Client: The target is a DUF1902 domain-containing protein: MYKVYFEVRDHDGKAYAIIAAFVGDDRVDTITRLAHGYEVPLPIQCIPDIVRMLAEHNIAVYQVIRYAKLNQSWPSPDSH

The starting nanobody, numbered sequentially, is: EVQLVESGGGLVQPGRSLTLSCAASGFTISSYGMGWYRQAPGKQRELVAAIGGKYTIYADSVKGRFTISRDNAKNSIYLQMNSLRPEDTALYYCAARRLVGDDLEQYWGQGTQVTVSS

Consultant: Every structure and effect discussed here is predicted, and none comes from measurement.

Client: What does S30T do in the binder's CDR1?

Consultant: It underperforms the start in silico. Ser30 only grazes the target's Asp25, and with threonine's extra methyl group the binder has no reliable pose. So faint a contact doesn't explain the loss. The start remains the incumbent.

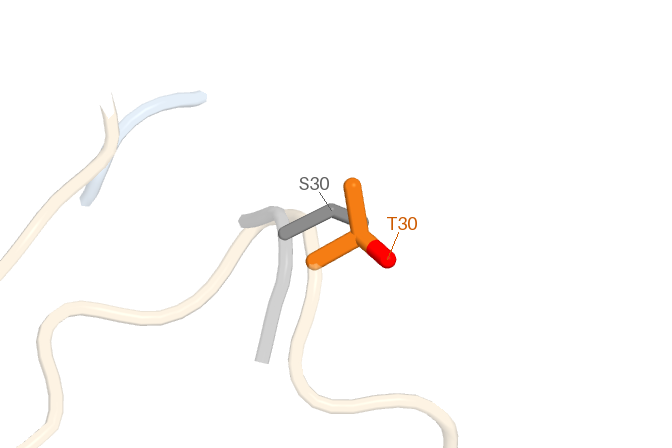
S30T, with the old side chain gray and the new orange; target residues, blue when drawn, are too distant here. Throughout, dashed lines are the polar contacts of just the one model drawn; a bond that most other predictions lack is treated as absent in the text.

Client: And Y55E, in CDR2?

Consultant: Predicted affinity is lower. Tyr55 rests against the target's Tyr16, Ala17 and Ala20, whereas the glutamate variant cannot be placed confidently. A charge probably suits this largely nonpolar patch poorly.

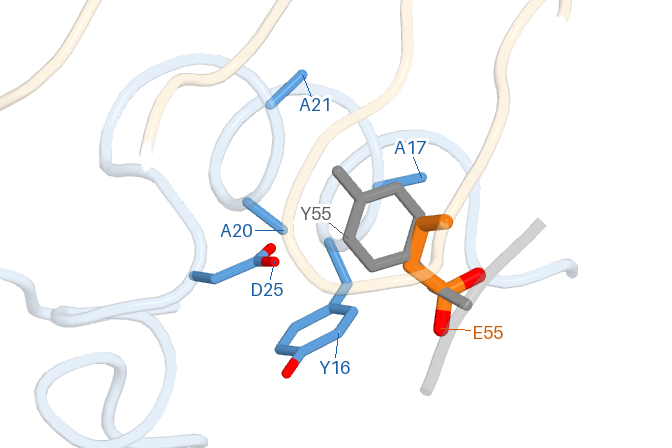
Y55E beside target Tyr16, Ala17, Ala20, Ala21 and Asp25.

Client: What about Y58G?

Consultant: Predicted affinity is essentially unchanged, so the incumbent stays. Neither tyrosine nor glycine keeps a consistent contact with the target, which suggests the ring is dispensable.

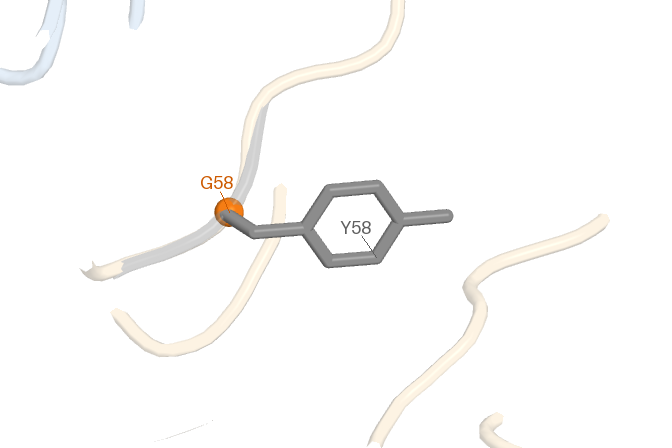
Y58G, overlaid on the new pose, with no target residue near enough to draw.

Client: How does I57E fare?

Consultant: It is expected to hurt. Ile57 leans on Ala17 in a target helix, and glutamate leaves the pose uncertain. Trading a hydrophobic contact for a carboxylate that prefers water is the likely cost.

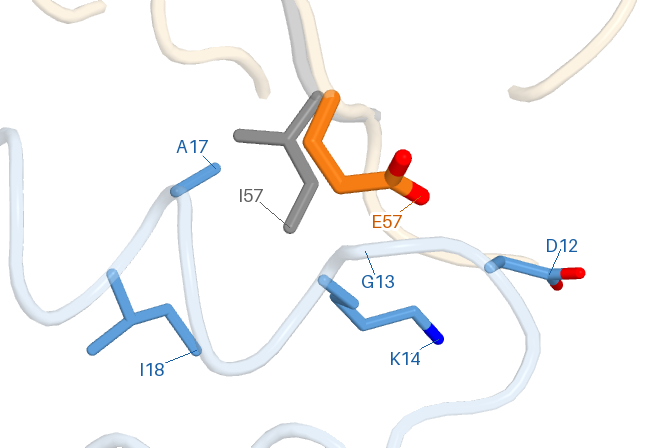
I57E on the earlier pose, near target Lys14, Ala17 and Ile18.

Client: And D102G, in CDR3?

Consultant: Predicted affinity decreases. Asp102 brushes the target's Met1 and Pro43; with glycine, no dependable pose emerges. Losing the polar side chain or loosening the loop could be responsible.

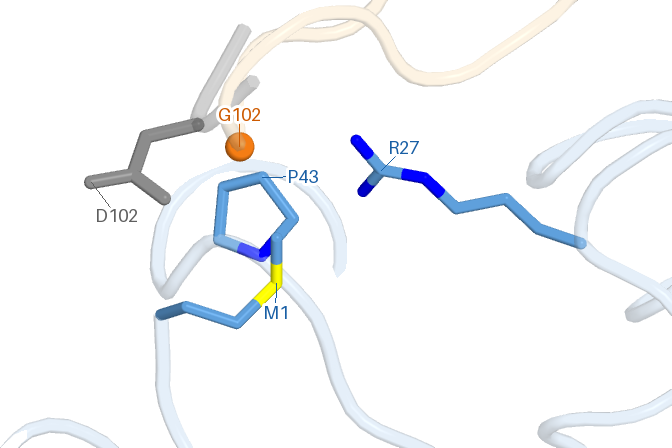
D102G on the earlier pose, with target Met1, Arg27 and Pro43.

Client: What happens with G52K, in CDR2?

Consultant: This variant underperforms in silico. Gly52 lies just within reach of the target's Asp25, and the lysine variant has no clear placement. Although opposite charges attract, there may be no room for a long side chain.

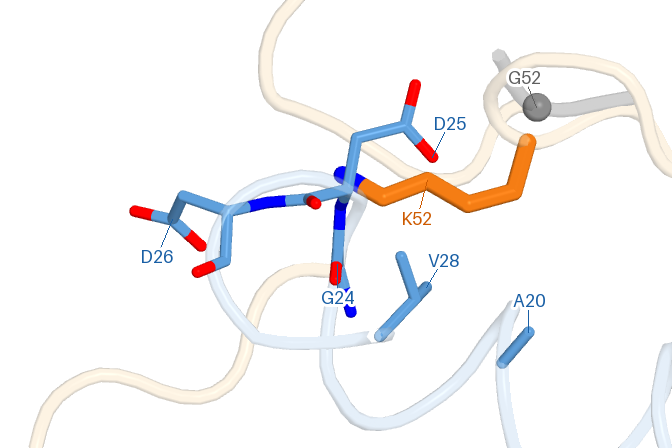
G52K on the earlier pose, near target Gly24, Asp25 and Asp26.

Client: How about G33F, in CDR1?

Consultant: Its predicted affinity is lower. Gly33 lightly meets the target's Ala21, Gly24 and Asp25. Phenylalanine makes the pose doubtful, perhaps because its ring crowds a spot where the chains approach closely.

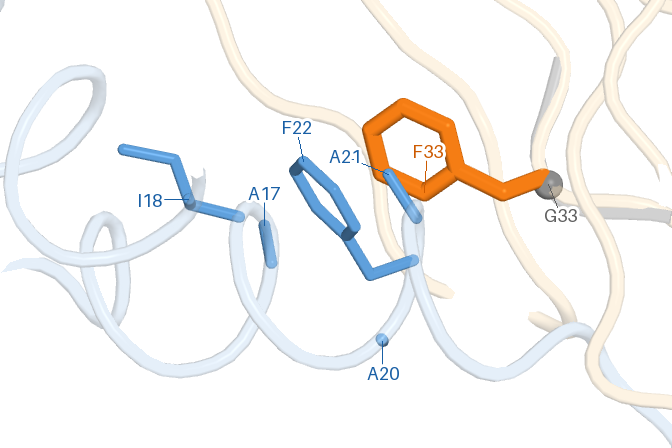
G33F on the earlier pose, near target Ala20, Ala21 and Phe22.

Client: What does Y55R do?

Consultant: It is expected to hurt. Tyrosine's packing against target Tyr16, Ala17 and Ala20 gives way to an unresolved pose. Since both charges do poorly here, the patch seems to prefer a neutral ring.

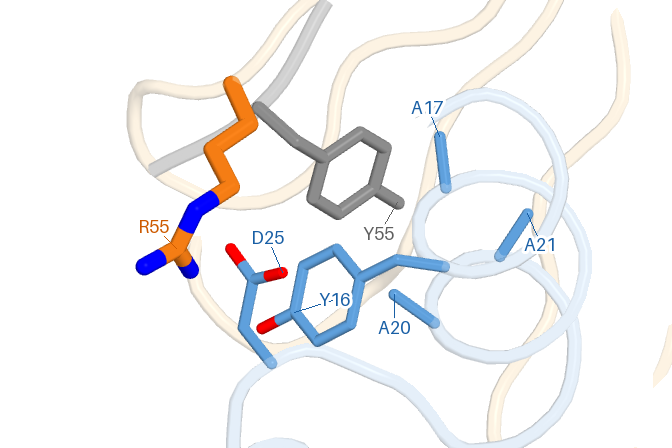
Y55R on the earlier pose, near target Tyr16, Ala17 and Ala20.

Client: And A59L, in CDR2?

Consultant: It outperforms the start in silico and becomes the incumbent. Ala59 skims the target's His57, while leucine also reaches Glu56. Both contacts are light, so better coverage of that helix end is only a tentative explanation.

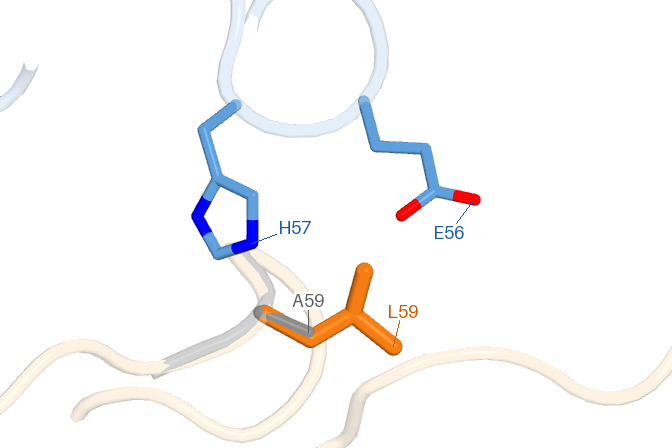
A59L, overlaid on the new pose, with target Glu56 and His57.

Client: With Leu59 in place, what does G33N do?

Consultant: Predicted affinity decreases sharply. In the incumbent, Gly33 grazes target Ala21 and Gly24; asparagine yields no trustworthy pose. A polar side chain thus hurts as well as an aromatic one, pointing to limited space.

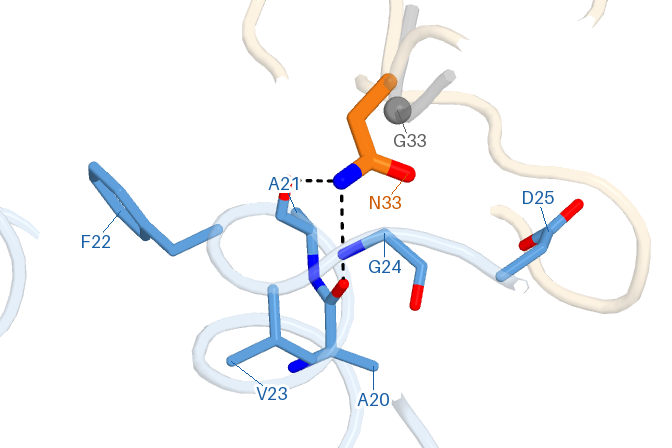
G33N beside the target stretch from Ala20 to Asp25.

Client: What about R98Y, in CDR3?

Consultant: It underperforms badly in silico. Arg98 forms a salt bridge with the target's Asp26. Neutral tyrosine cannot replace that pairing, which may be why the variant's pose is unsettled.

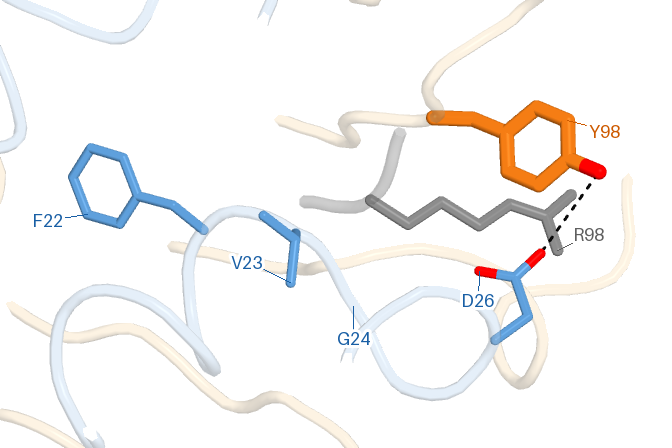
R98Y with target Phe22, Val23, Gly24 and Asp26.

Client: And G101E?

Consultant: Predicted affinity is lower. Glutamate keeps glycine's backbone hydrogen bond to the target's Arg27, but the binder's Leu99 stops packing against that arginine. The added charge gains no salt bridge and appears to disturb the neighbouring fit.

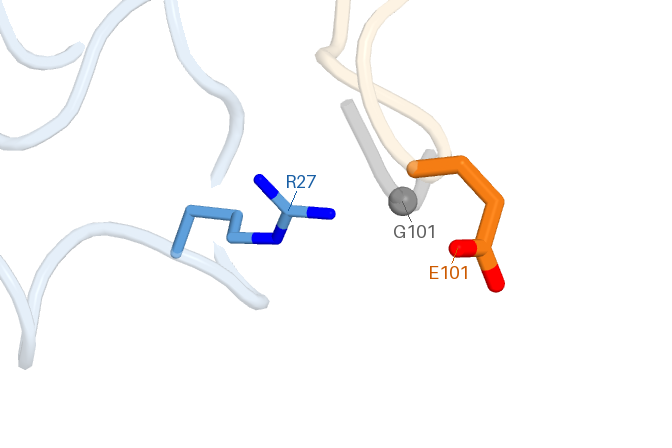
G101E with target Arg27.

Client: How does G33I compare?

Consultant: It is expected to hurt greatly. Glycine's light touch on target Ala21 and Gly24 is replaced by an uncertain pose. Aromatic, polar and branched aliphatic residues all lose here, so having no side chain probably matters most.

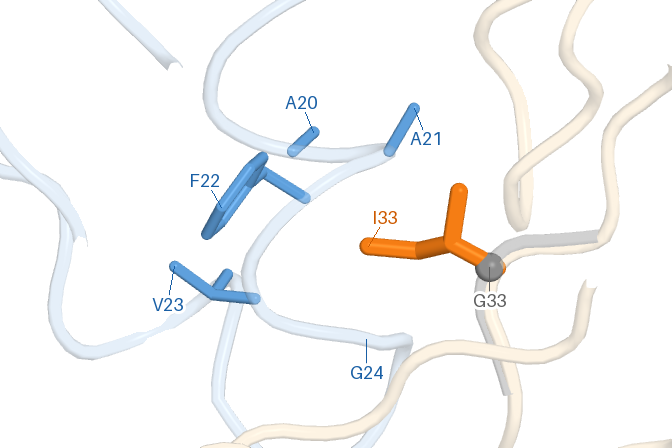
G33I on the earlier pose, beside target Ala20 through Gly24.

Client: What comes of D102L?

Consultant: Predicted affinity is far lower. The incumbent's Asp102 sits against the target's Met1, and the leucine variant cannot be positioned reliably. Leucine might seem a natural partner for methionine, but this result and D102G both suggest that aspartate's polar character matters.

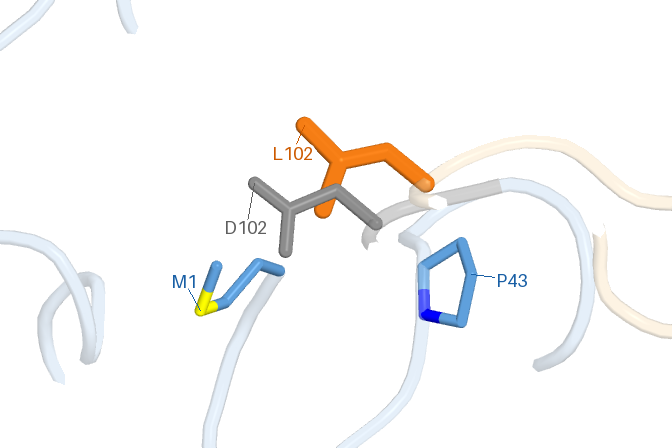
D102L with target Met1 and Pro43.

Client: And Y58L?

Consultant: Predicted affinity increases, and the mutation joins A59L in the incumbent. Tyr58 was brushing the target's His57; leucine brushes Lys14 instead. Elsewhere, binder Tyr37 gains packing against target Met53, and binder Val100 against target Ser76 and Pro77. Glycine made no real difference earlier, so leucine may help by reseating the binder, beyond simply removing the ring.

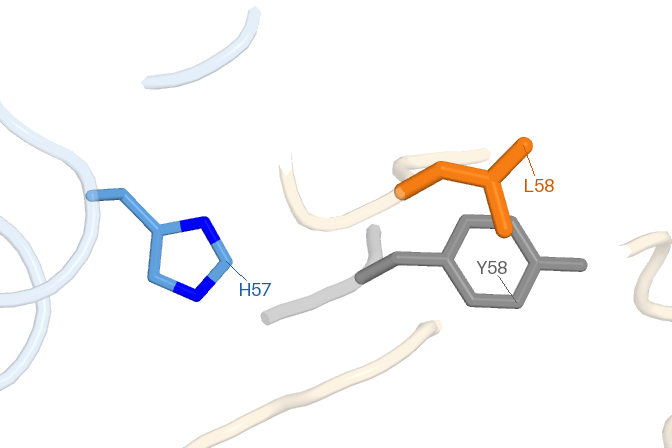
Y58L with target His57.

Client: What does V100L do on that background?

Consultant: It underperforms by a wide margin in silico. Valine nestles against target Ser76 and Pro77, whereas leucine merely grazes Arg27. Binder Ser31 gains contact with target Asp26, but binder Tyr37 leaves target Met53. Hydrogen bonds from binder Arg45 to target Arg52 and binder Asp102 to target Ser73 also disappear. The longer side chain seems to shift the whole interface.

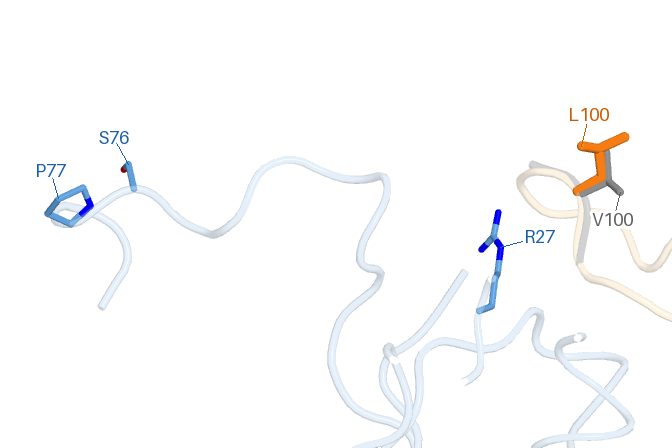
V100L with target Arg27, Ser76 and Pro77.

Client: How about R97M?

Consultant: Predicted affinity decreases steeply. Methionine lies against the target's Phe22, as arginine does, yet binder Leu47 loses target His57, and binder Val100 loses target Ser76 and Pro77. Arginine's charged tip may help hold CDR3 in shape, though the local contacts don't show how.

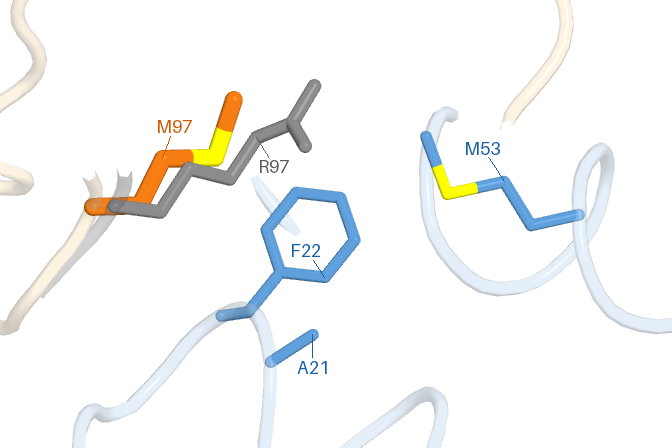
R97M with target Ala21, Phe22 and Met53.

Client: And I57L?

Consultant: It outperforms the incumbent in silico and is kept. Isoleucine contacts target Ala17 and Ile18, while leucine spans Lys14, Ile18 and His57, although binder Leu47 gives up its packing against that histidine. Unlike glutamate, leucine stays hydrophobic, and its different branching apparently lets it bridge two helical segments.

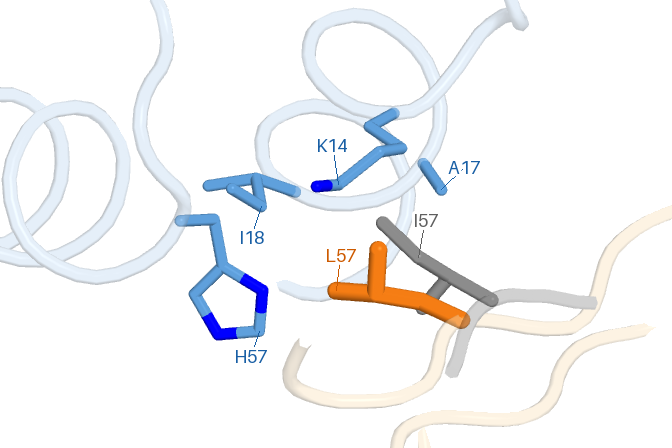
I57L with target Lys14, Ala17, Ile18 and His57.

Client: Which design is best overall?

Consultant: The one combining I57L, Y58L and A59L, with a confidently modelled interface and far higher predicted affinity than the start: EVQLVESGGGLVQPGRSLTLSCAASGFTISSYGMGWYRQAPGKQRELVAAIGGKYTLLLDSVKGRFTISRDNAKNSIYLQMNSLRPEDTALYYCAARRLVGDDLEQYWGQGTQVTVSS

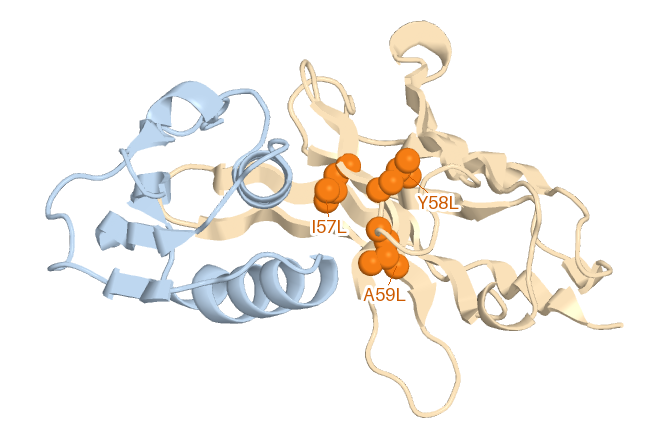
The final complex, with the target pale blue, the binder pale orange and side chains differing from the start as orange spheres.

Client: So what does this target want from a binder?

Consultant: In CDR2, the predictions favor uncharged packing against the target's helices: Tyr55 on target Ala17 and Ala20, and leucines at 57 to 59 around target Lys14, Ile18 and His57.

In CDR3, they favor Arg97 against target Phe22, a positive Arg98 near target Asp26, compact Val100 on target Ser76 and Pro77, and Asp102 hydrogen bonding to target Ser73 and the Trp74 backbone.

Other modelled contacts are untested by mutation. Binder Leu99 pairs backbones with target Val23, binder Tyr37 and Leu47 cover target Met53, and binder Asp60 and Arg70 form salt bridges with target Lys14 and Asp25, respectively.

The predictions also favor keeping the binder's Ser30 and its glycines at 33, 52 and 101. They argue against either charge at 55, glutamate at 57, and assuming that leucine helps everywhere: at 100 and 102, it is expected to hurt severely.